The target is a conjugal transfer protein from an Anaerolineae bacterium; the sequence used may be a single domain of it. The site spans a helical face rich in glutamate, strands bearing both hydrophobic and basic side chains, and the adjoining loops.

Target sequence: MYSTKCSSCSQPITLKTEEIREAVAEAEAQNFTHYQMPCPKCRRPVKIPVKLLKLKLPRQTSEPASEPGSESK

Starting antibody Fv: VH: QVQLVQSGAEVVKPGASVKVSCKASGYTSTLYVIHWVRQAPGQGLEWIGSIDVKYSNTNYAQKFQGRATLTVDTSISTAYMELSRLRSDDTAVYYCTRSDSPTGNEMAVWGKGTTVTVSS VL: DIVMTQTPLSLSVTPGQPASISCKSSQSLLDSDGDNYLSWYLQKPGQSPQSLIYKASNRASGVPDRFSGSGSGTDFTLKISRVEAEDVGVYYCGQDFSVTYTFGSGTKVEIK

A model of the two together, with the target as the first chain:
């Protein structure tokens, strides 16, 4: 779970693990360093660093070779 | 790629209601916003309102407050716009459009439109 | 609501020549994040609108680089460096800064 607040109105914003996975996949598909979403209360942009989202995902299990991570679609 | 598939054309009488559907096909998530925009014949674009799929928050243009109702059914990836107390000047093509949250492009993907004709 | 004023209302362009469309807002569209929340759309004849530019200057996916957006605050410009026949249609600006979204009246672009 990732939690933050809107910088404009302090609205709490929470992403569950599946939402984090989707956000990282979408941002990485377009090579963005930040995921952007509108605040649910004031609609101002909320920008979340992809690196912070990735820290909340499960780590890759040990692998025998160069297998890719789980965040790609 | 996401595609937005809208319900078919409607012919309705003044005073009635209409409900237009917008189904997202392909990859989808709950982290987006659906907007509804209409275009009367020979006229420009007019925003009706929006619904945030994750939080179910709605916003309406003042003109449509109390007449338009936006809903979503996430189990079938479908958004709905209902417009009540129809009158002849509600005749228009009604579009749904979807945000692309990673970029901040709020109206990135557009449906093909649903023609609603209000005829007495 | 934020009022969006587009000029000109129509534009007749010789193929291969540049075109420029102005959009002015009644309030600043510049957010504290440093981005301007102004978008441009093209509606080709018989089609639904399509995204061209978002956040004032970012081209939407698949949009040719002859389209560019510029401006900040209340004054914005869409430029087409060399107009092609496929660029015919009505161009709209729209603000996605407010909770209530609004569009300009449109600019019809024709080839002469």
């Amino acid at each position: 779970m990732y939690s933050t607040k809107c910088s404009s109105c302090s609205q709490p914003i929470t992403l569950k693990t599946e939402e984090i996975r989707e956000a990282v996949a979408e941002a990485e598909a377009q090579n963005f360093t930040h995921y952007q979403m509108p605040c649910p209360k004031c609609r101002r942009p909320v920008k979340i660093p992809v690196k912070l989202l990735k820290l909340k995902l499960p780590r890759q299990t040990s692998e025998p070779a160069s297998e890719p991570g789980s965040e790609s679609k | 790629q996401v595609q937005l598939v809208q319900s078919g054309a409607e012919v309705v009488k003044p005073g009635a209601s209409v409900k237009v559907s917008c189904k997202a096909s392909g990859y989808t998530s709950t982290l987006y916003v659906i907007h509804w925009v209409r275009q009367a014949p020979g006229q420009g674009l007019e925003w009706i309102g929006s619904i945030d799929v994750k939080y179910s928050n709605t916003n309406y243009a003042q003109k449509f407050q109390g007449r338009a109702t936006l809903t979503v059914d996430t189990s079938i990836s479908t958004a709905y716009m209902e417009l009540s107390r129809l009158r002849s000047d509600d005749t228009a093509v009604y579009y749904c459009t979807r945000s692309d949250s990673p970029t901040g492009n709020e109206m990135a993907v557009w449906g093909k439109g649903t023609t609603v004709t209000v005829s007495s | 609501d934020i009022v969006m004023t587009q000029t000109p209302l129509s534009l007749s362009v010789t193929p291969g020549q540049p075109a420029s469309i102005s959009c002015k807002s009644s309030q600043s569209l510049l957010d504290s994040d440093g981005d301007n929340y102004l978008s441009w759309y093209l509606q080709k004849p018989g089609q639904s609108p399509q995204s061209l530019i978002y956040k004032a200057s970012n081209r939407a996916s698949g949009v040719p680089d002859r389209f560019s957006g510029s401006g900040s605050g209340t004054d914005f410009t869409l430029k087409i460096s060399r107009v092609e026949a496929e660029d015919v249609g009505v161009y709209y600006c729209g603000q996605d800064f407010s909770v209530t979204y609004t569009f300009g009246s449109g600019t019809k672009v024709e080839i002469k």

None of these binders has been made or assayed, and all structures and binding effects are computed. Binder residues are marked HC (heavy chain) or LC (light chain), and unmarked residues belong to the target. Numbering is sequential along each chain and follows no antibody scheme.

In the starting model, CDR-H1 lies against Glu19, Glu22 and Glu26, CDR-H2 meets Thr14 and Pro40, and CDR-H3 rests on Phe32 and Tyr35. The aspartates of CDR-L1 pair with Arg44 and Lys47. Each variant is built on and compared with the baseline, the best design up to that point.

The HC N57I + LC D33S + LC V99I variant is predicted to bind less tightly than the baseline. Isoleucine cannot make the side-chain hydrogen bond that HC Asn57 offers the Pro40 backbone, and serine lacks the charge that pairs LC Asp33 with Lys47. LC Val99, which rests on Arg43, also grows. The variant cannot be placed reliably, so these losses are inferred from chemistry.

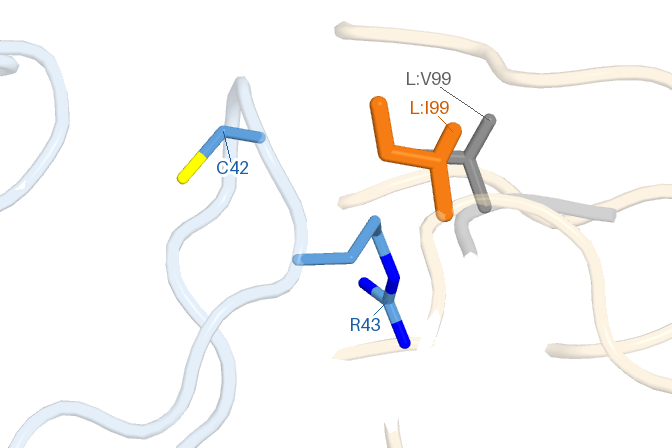
LC V99I beside Cys42 and Arg43, with the old side chain gray, the new one orange and target residues blue. Only one of the repeated predictions is pictured each time, with dashes for its possible hydrogen bonds; some don't hold up in repeat predictions, and the text doesn't count them.

Judged against the baseline, HC Y27F + HC N57D + LC D31E confers diminished predicted binding. HC Tyr27 loses its hydroxyl beside Glu22 and Glu26, and the acid paired with Arg44 is lengthened. Aspartate at HC 57 also lacks the amide donor that probably bonds to the Pro40 backbone. Without a dependable structure, no single mutation can be blamed.

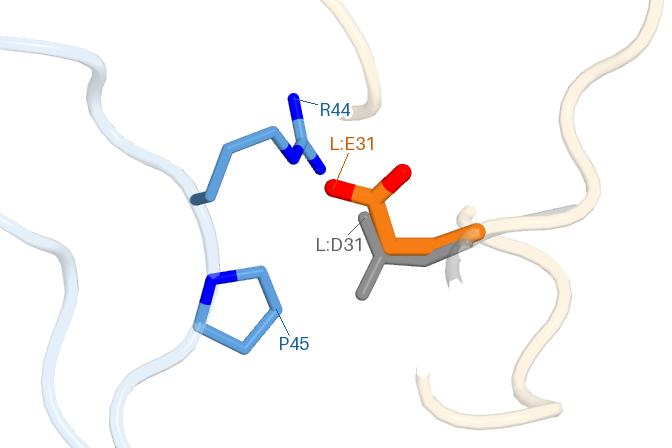
LC D31E near Arg44 and Pro45, with the variant overlaid on the baseline pose.

Our model suggests that HC V33A + HC N57D + LC D33N hinders recognition of the target. HC Val33 only grazes Pro38 and Arg43, and alanine has less reach. The HC 57 amide is again removed, while asparagine at LC 33 keeps the shape of aspartate without its attraction to Lys47. The new contacts are unresolved, and any of these changes could contribute.

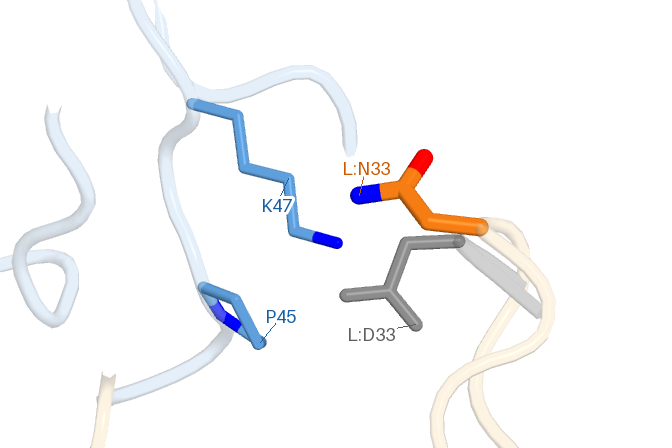
LC D33N near Pro45 and Lys47, superposed on the baseline pose.

If LC D33Y is tested, it is expected to come out behind the baseline. LC Asp33 lies against Lys47 and forms a salt bridge with it, which a bulky, neutral ring cannot reproduce. Although the tyrosine's placement is uncertain, this single mutation suggests that a small acid suits the position, consistent with the serine and asparagine variants.

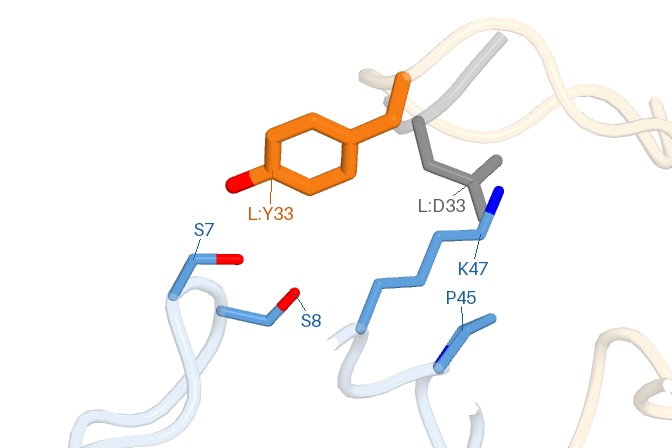
LC D33Y with Ser7, Ser8, Pro45 and Lys47, overlaid on the baseline pose.

There is reason to expect that HC T30R + HC S101N + LC V99D makes binding weaker. In the baseline, HC Thr30 skims Glu19 and Glu22, HC Ser101 sits against Tyr35, and LC Val99 meets Arg43. Both new charges look complementary to their neighbors, yet no well-defined complex emerges. The contacts do not explain this result.

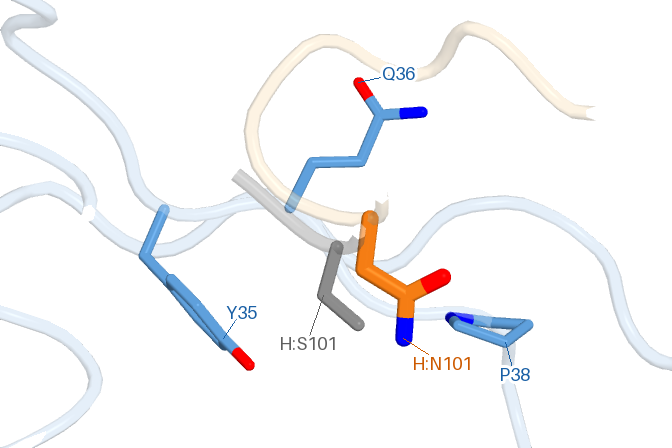
HC S101N beside Tyr35, Gln36 and Pro38.

Introducing HC T30H + HC D52E + HC Y55T lowers the predicted affinity. HC Thr30 and HC Asp52 make only marginal contact, whereas HC Tyr55 lies on Pro40. Aromatic rings pack well against proline, so shrinking this one to threonine is a plausible cost, though the mutation is not isolated and the binding geometry is uncertain.

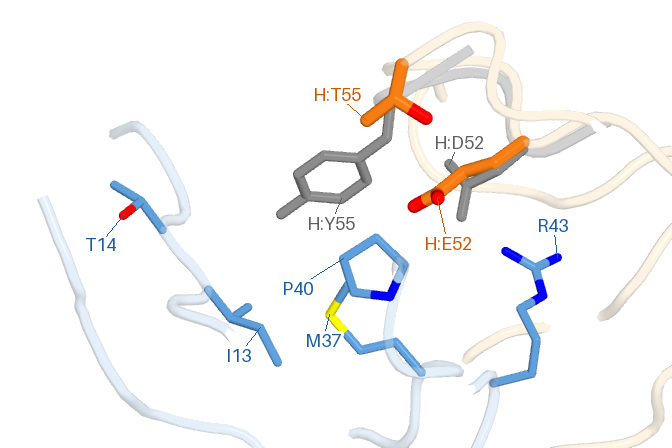
HC Y55T + HC D52E near Thr14, Pro40 and Arg43, superposed on the baseline pose.

The modelled complex with the HC V33P + LC D31Y + LC D96S variant is less tight than that of the baseline. Tyrosine cannot replace the salt bridge from LC Asp31 to Arg44, and proline may strain the backbone at HC 33. LC Asp96 has no persistent target contact to lose. The variant's orientation is too doubtful to separate these effects.

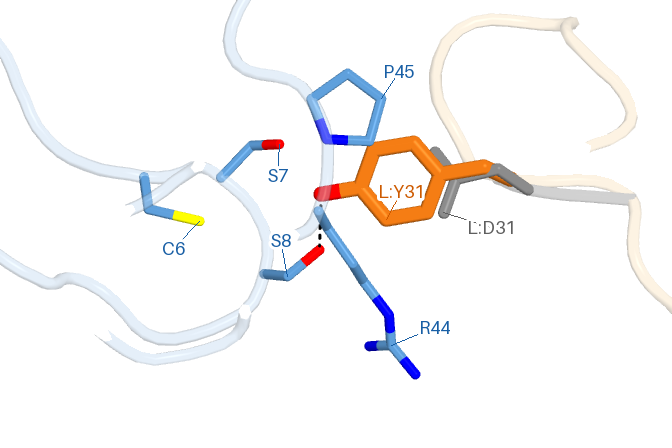
LC D31Y among Cys6, Ser7, Ser8, Arg44 and Pro45.

Relative to the baseline, HC L31A + HC Y55R + HC N59S diminishes computed binding. HC Leu31 fits against Leu15, Glu19 and Tyr35, HC Tyr55 covers Pro40, and HC Asn59 brushes Arg43. No trustworthy arrangement is found for the replacements, but removing both the leucine and the aromatic ring probably sacrifices nonpolar packing. The starting design remains the baseline.

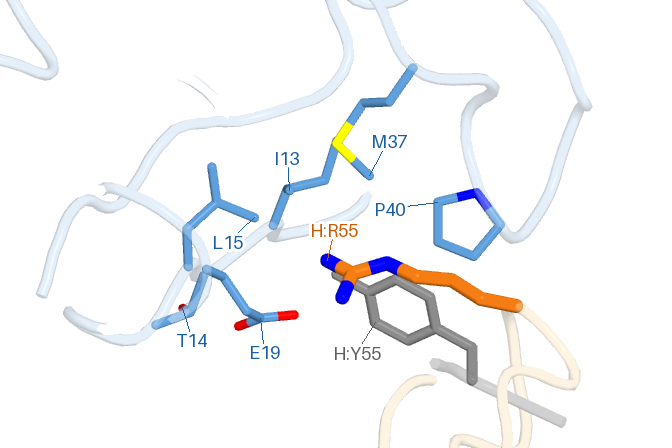
HC Y55R near Ile13, Thr14, Glu19 and Pro40.

Our model suggests that HC N57M + HC D100Y + LC F97Y greatly enhances recognition of the target. HC Met57 trades the hydrogen bond to the Pro40 backbone for packing against that residue, so the bond is evidently dispensable. HC Asp100 sits close to the like charge of Glu26; tyrosine removes that charge and contacts Phe32. LC Tyr97 retains the packing and backbone hydrogen bond to Arg44. Reduced repulsion and added nonpolar contact are both plausible causes, and all three mutations enter the baseline.

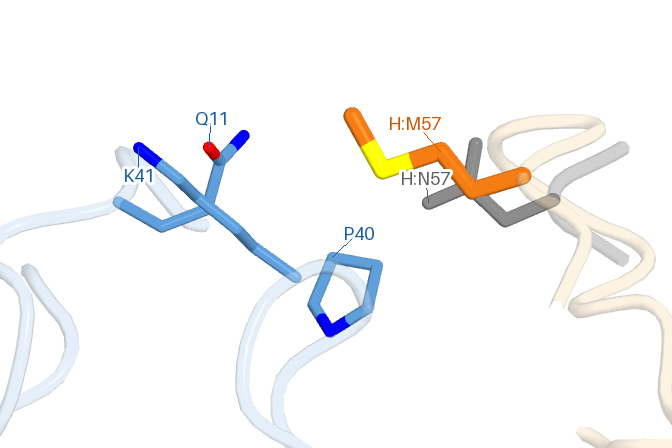
HC N57M beside Gln11, Pro40 and Lys41.

If tested, LC Y101A is predicted to fall far behind the baseline. LC Tyr101 makes only glancing contact with Arg43, yet without the ring the complex is no longer well defined. Direct contact does not account for so large an effect; the tyrosine may support the neighboring loops or the pairing of the two chains.

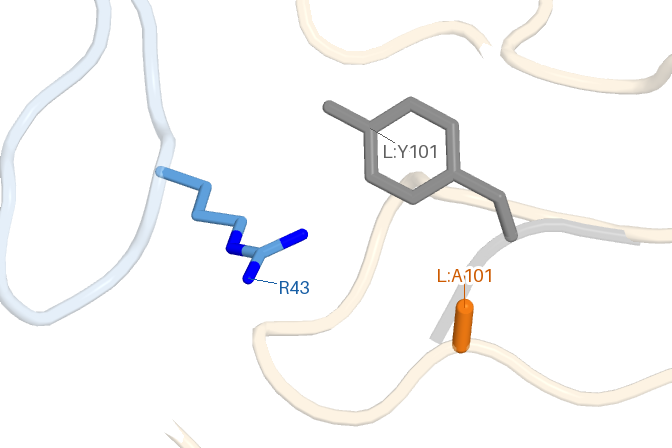
LC Y101A beside Arg43.

There is reason to expect that HC S99T + HC S101P + LC V99G makes binding much stronger. HC Thr99 reaches Pro38, where serine has no stable contact, and HC Pro101 turns a light touch into packing against Tyr35 and Met37, perhaps also stiffening CDR-H3. LC Gly99 largely withdraws from Cys42 and Arg43. The binder shifts, bringing HC Val33 onto Pro38 and letting HC Ser50 hydrogen-bond to Arg43, while LC Asp31 loses its salt bridge to Arg44. A closer fit to the nonpolar patch may explain the gain, and the mutations are carried forward together.

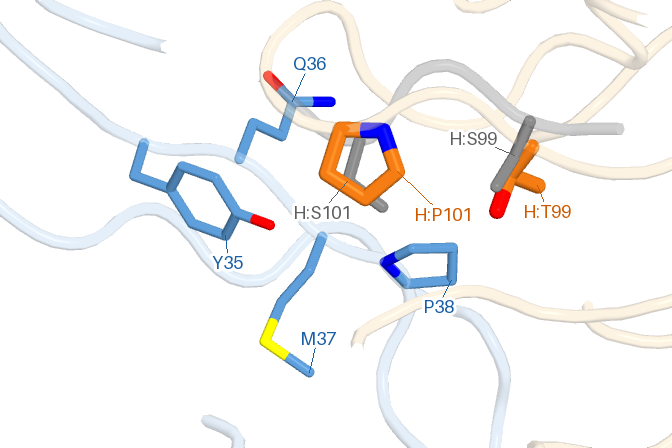
HC S101P + HC S99T along Tyr35, Gln36, Met37 and Pro38.

Introducing HC Y100A raises the predicted affinity. In the current baseline HC Tyr100 hydrogen-bonds to Gln30, whereas alanine makes no lasting contact. Elsewhere, LC Asp31 regains its salt bridge to Arg44 and LC Tyr101 settles against Arg43, while HC Asn105 loses its contacts with Pro38 and Arg43 and LC Tyr37 its packing on Gln36. A small neutral residue may let the interface seat better without restoring repulsion from Glu26. The alanine is kept.

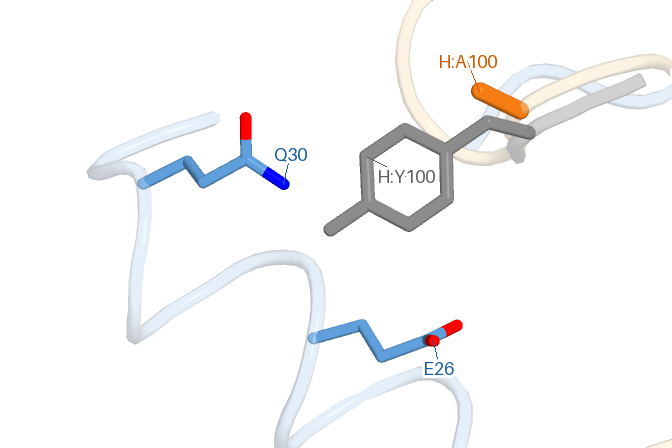
HC Y100A near Glu26 and Gln30.

The HC I51V variant is predicted to bind about as tightly as the baseline. Isoleucine and valine both just skim Arg43, so trimming this branched side chain changes little at the interface. The baseline keeps isoleucine.

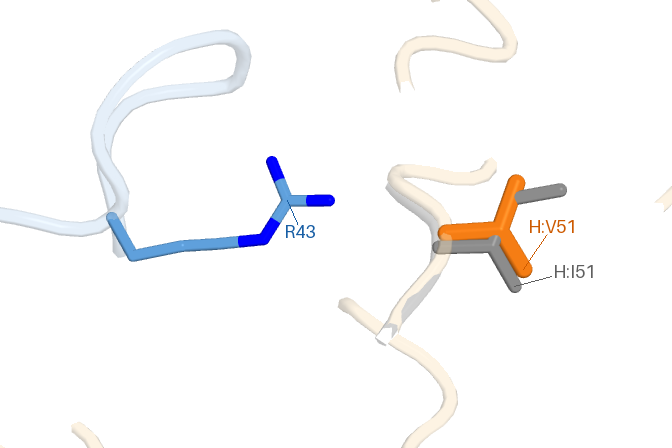
HC I51V beside Arg43.

Judged against the baseline, HC T28G confers essentially no change in computed binding. The hydrogen bond from HC Thr28 to Glu22 gives way to a faint contact. That bond may be worth little because water can satisfy the same groups. The mutation is not adopted.

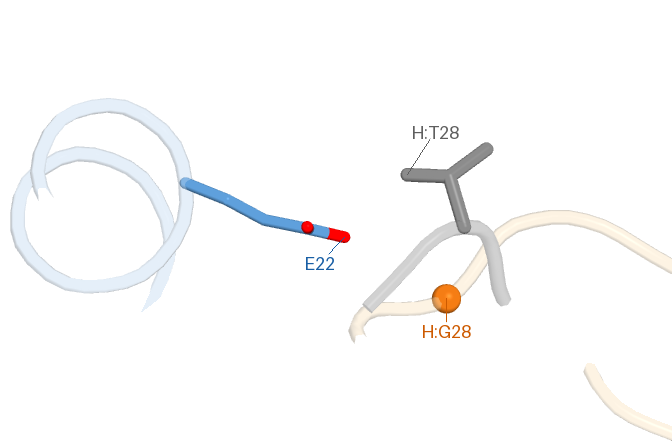
HC T28G beside Glu22.

Our model suggests that HC V33I + HC I51Y + HC K54L severely hinders recognition of the target. HC Lys54 forms a salt bridge with Glu19 and a hydrogen bond to the Thr14 backbone; leucine merely lies against the acid. HC Ile33 keeps Pro38 but loses Arg43, and HC Tyr51 makes no consistent contact. The hydrogen bonds from HC Thr30 to Glu19 and from the HC Ser50 backbone to Arg43 also disappear. HC Leu31 exchanges Leu15 for Glu22, and new light-chain contacts with Gln36 and Arg44 do not compensate. Poorer pairing of Glu19 and Arg43 is a likely cause, though no mutation is isolated.

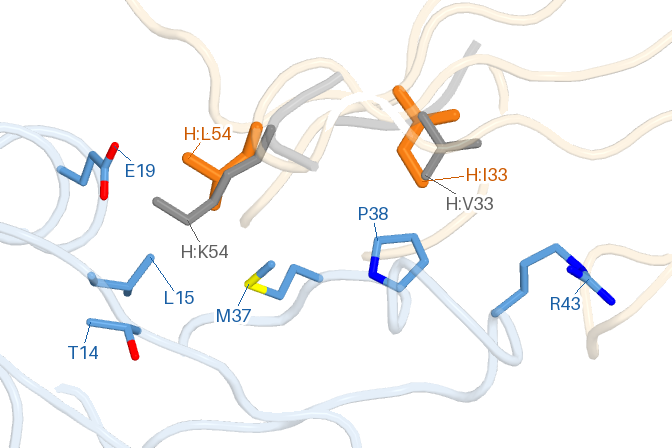
HC K54L + HC V33I near Thr14, Glu19, Pro38 and Arg43.

In a test, HC T99M is expected to come out far behind the baseline. Methionine still contacts Pro38, as threonine does, but HC Asn59 loses its hydrogen bond to Arg43. The contacts explain this large penalty only in part; the longer side chain may crowd a space suited to a compact residue.

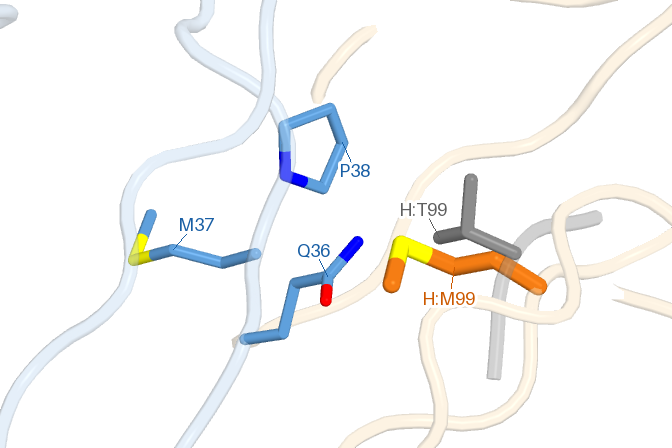
HC T99M beside Gln36, Met37 and Pro38.

There is reason to expect that HC L31V makes binding neither appreciably stronger nor weaker. Valine keeps the contact with Glu19 and exchanges Leu15 and Tyr35 for Met37, while HC Thr30 loses its hydrogen bond to Glu19. One nonpolar fit appears to substitute for another, and the baseline retains leucine.

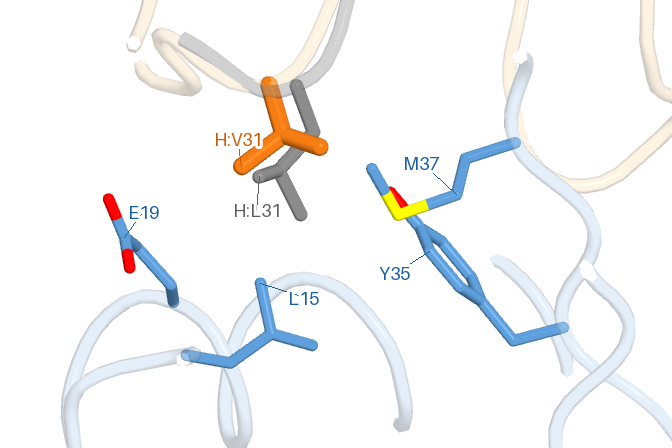
HC L31V among Leu15, Glu19, Tyr35 and Met37.

Introducing HC T30P + LC D35M + LC D96R leaves the predicted affinity about the same. HC Pro30 replaces a hydrogen bond to Glu19 with packing, and LC Met35 gives up the salt bridge to Lys47. Where aspartate only grazes Arg44, LC Arg96 lies against Arg43 and bonds to its backbone, but brings positive charge near Arg44. Packing is gained on Glu26, Met37 and Pro45, while LC Tyr97 loses its hold on Arg44 and HC Asn59 its bond to Arg43. Gains and losses seem to cancel, and the baseline stands.

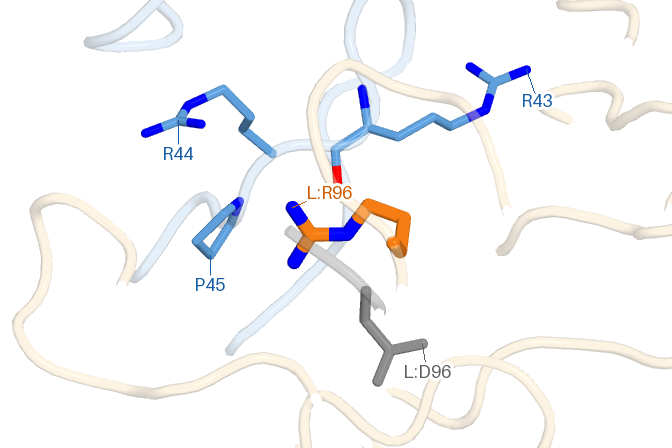
LC D96R beside Arg43, Arg44 and Pro45.

The best design carries HC N57M + HC S99T + HC D100A + HC S101P + LC F97Y + LC V99G relative to the start. It is predicted to bind far better than the starting Fv, and its interface is modelled with confidence.

Final sequence: VH: QVQLVQSGAEVVKPGASVKVSCKASGYTSTLYVIHWVRQAPGQGLEWIGSIDVKYSMTNYAQKFQGRATLTVDTSISTAYMELSRLRSDDTAVYYCTRTAPPTGNEMAVWGKGTTVTVSS VL: DIVMTQTPLSLSVTPGQPASISCKSSQSLLDSDGDNYLSWYLQKPGQSPQSLIYKASNRASGVPDRFSGSGSGTDFTLKISRVEAEDVGVYYCGQDYSGTYTFGSGTKVEIK

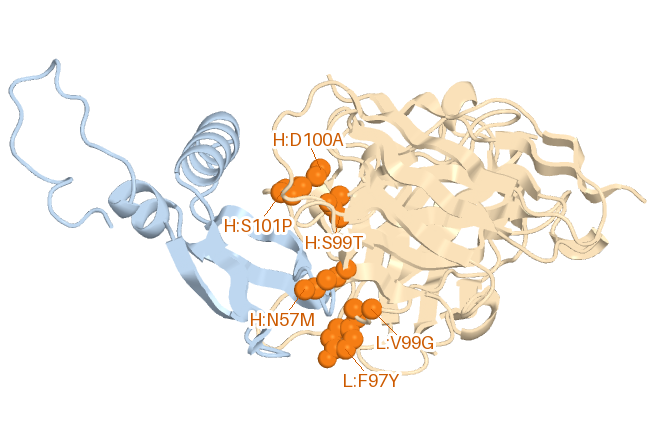
The whole final complex, with the target pale blue, the binder pale orange and side chains that differ from the start as orange spheres.

The predictions favor a compact, uncharged stretch of CDR-H3 against the surface formed by Phe32, Tyr35 and Pro38. HC Thr99, HC Pro101, HC Pro102 and HC Thr103 supply the packing, and HC Pro102 also pairs its backbone with that of Gln36. At HC 100, alanine is preferred to tyrosine. Around Pro40, the favored design presents aromatic HC Tyr55 and flexible, nonpolar HC Met57, while HC 31 accepts either leucine or valine.

The target's charged residues are best served by matched partners: HC Lys54 for Glu19, LC Asp31 for Arg44 and LC Asp33 for Lys47. Arg43 takes hydrogen bonds from HC Ser50 and HC Asn59 and packing from HC Val33 and LC Tyr101, while an aromatic residue at LC 97 lies against Arg44. HC 28 and HC 51 tolerate the smaller residues tried.

The single mutations argue most clearly against a long side chain at HC 99, removal of the ring at LC 101, and a bulky neutral replacement for LC Asp33. With less certainty, the combined mutations also disfavor an acid at HC 100 beside Glu26 and a nonpolar residue at HC 54 facing Glu19.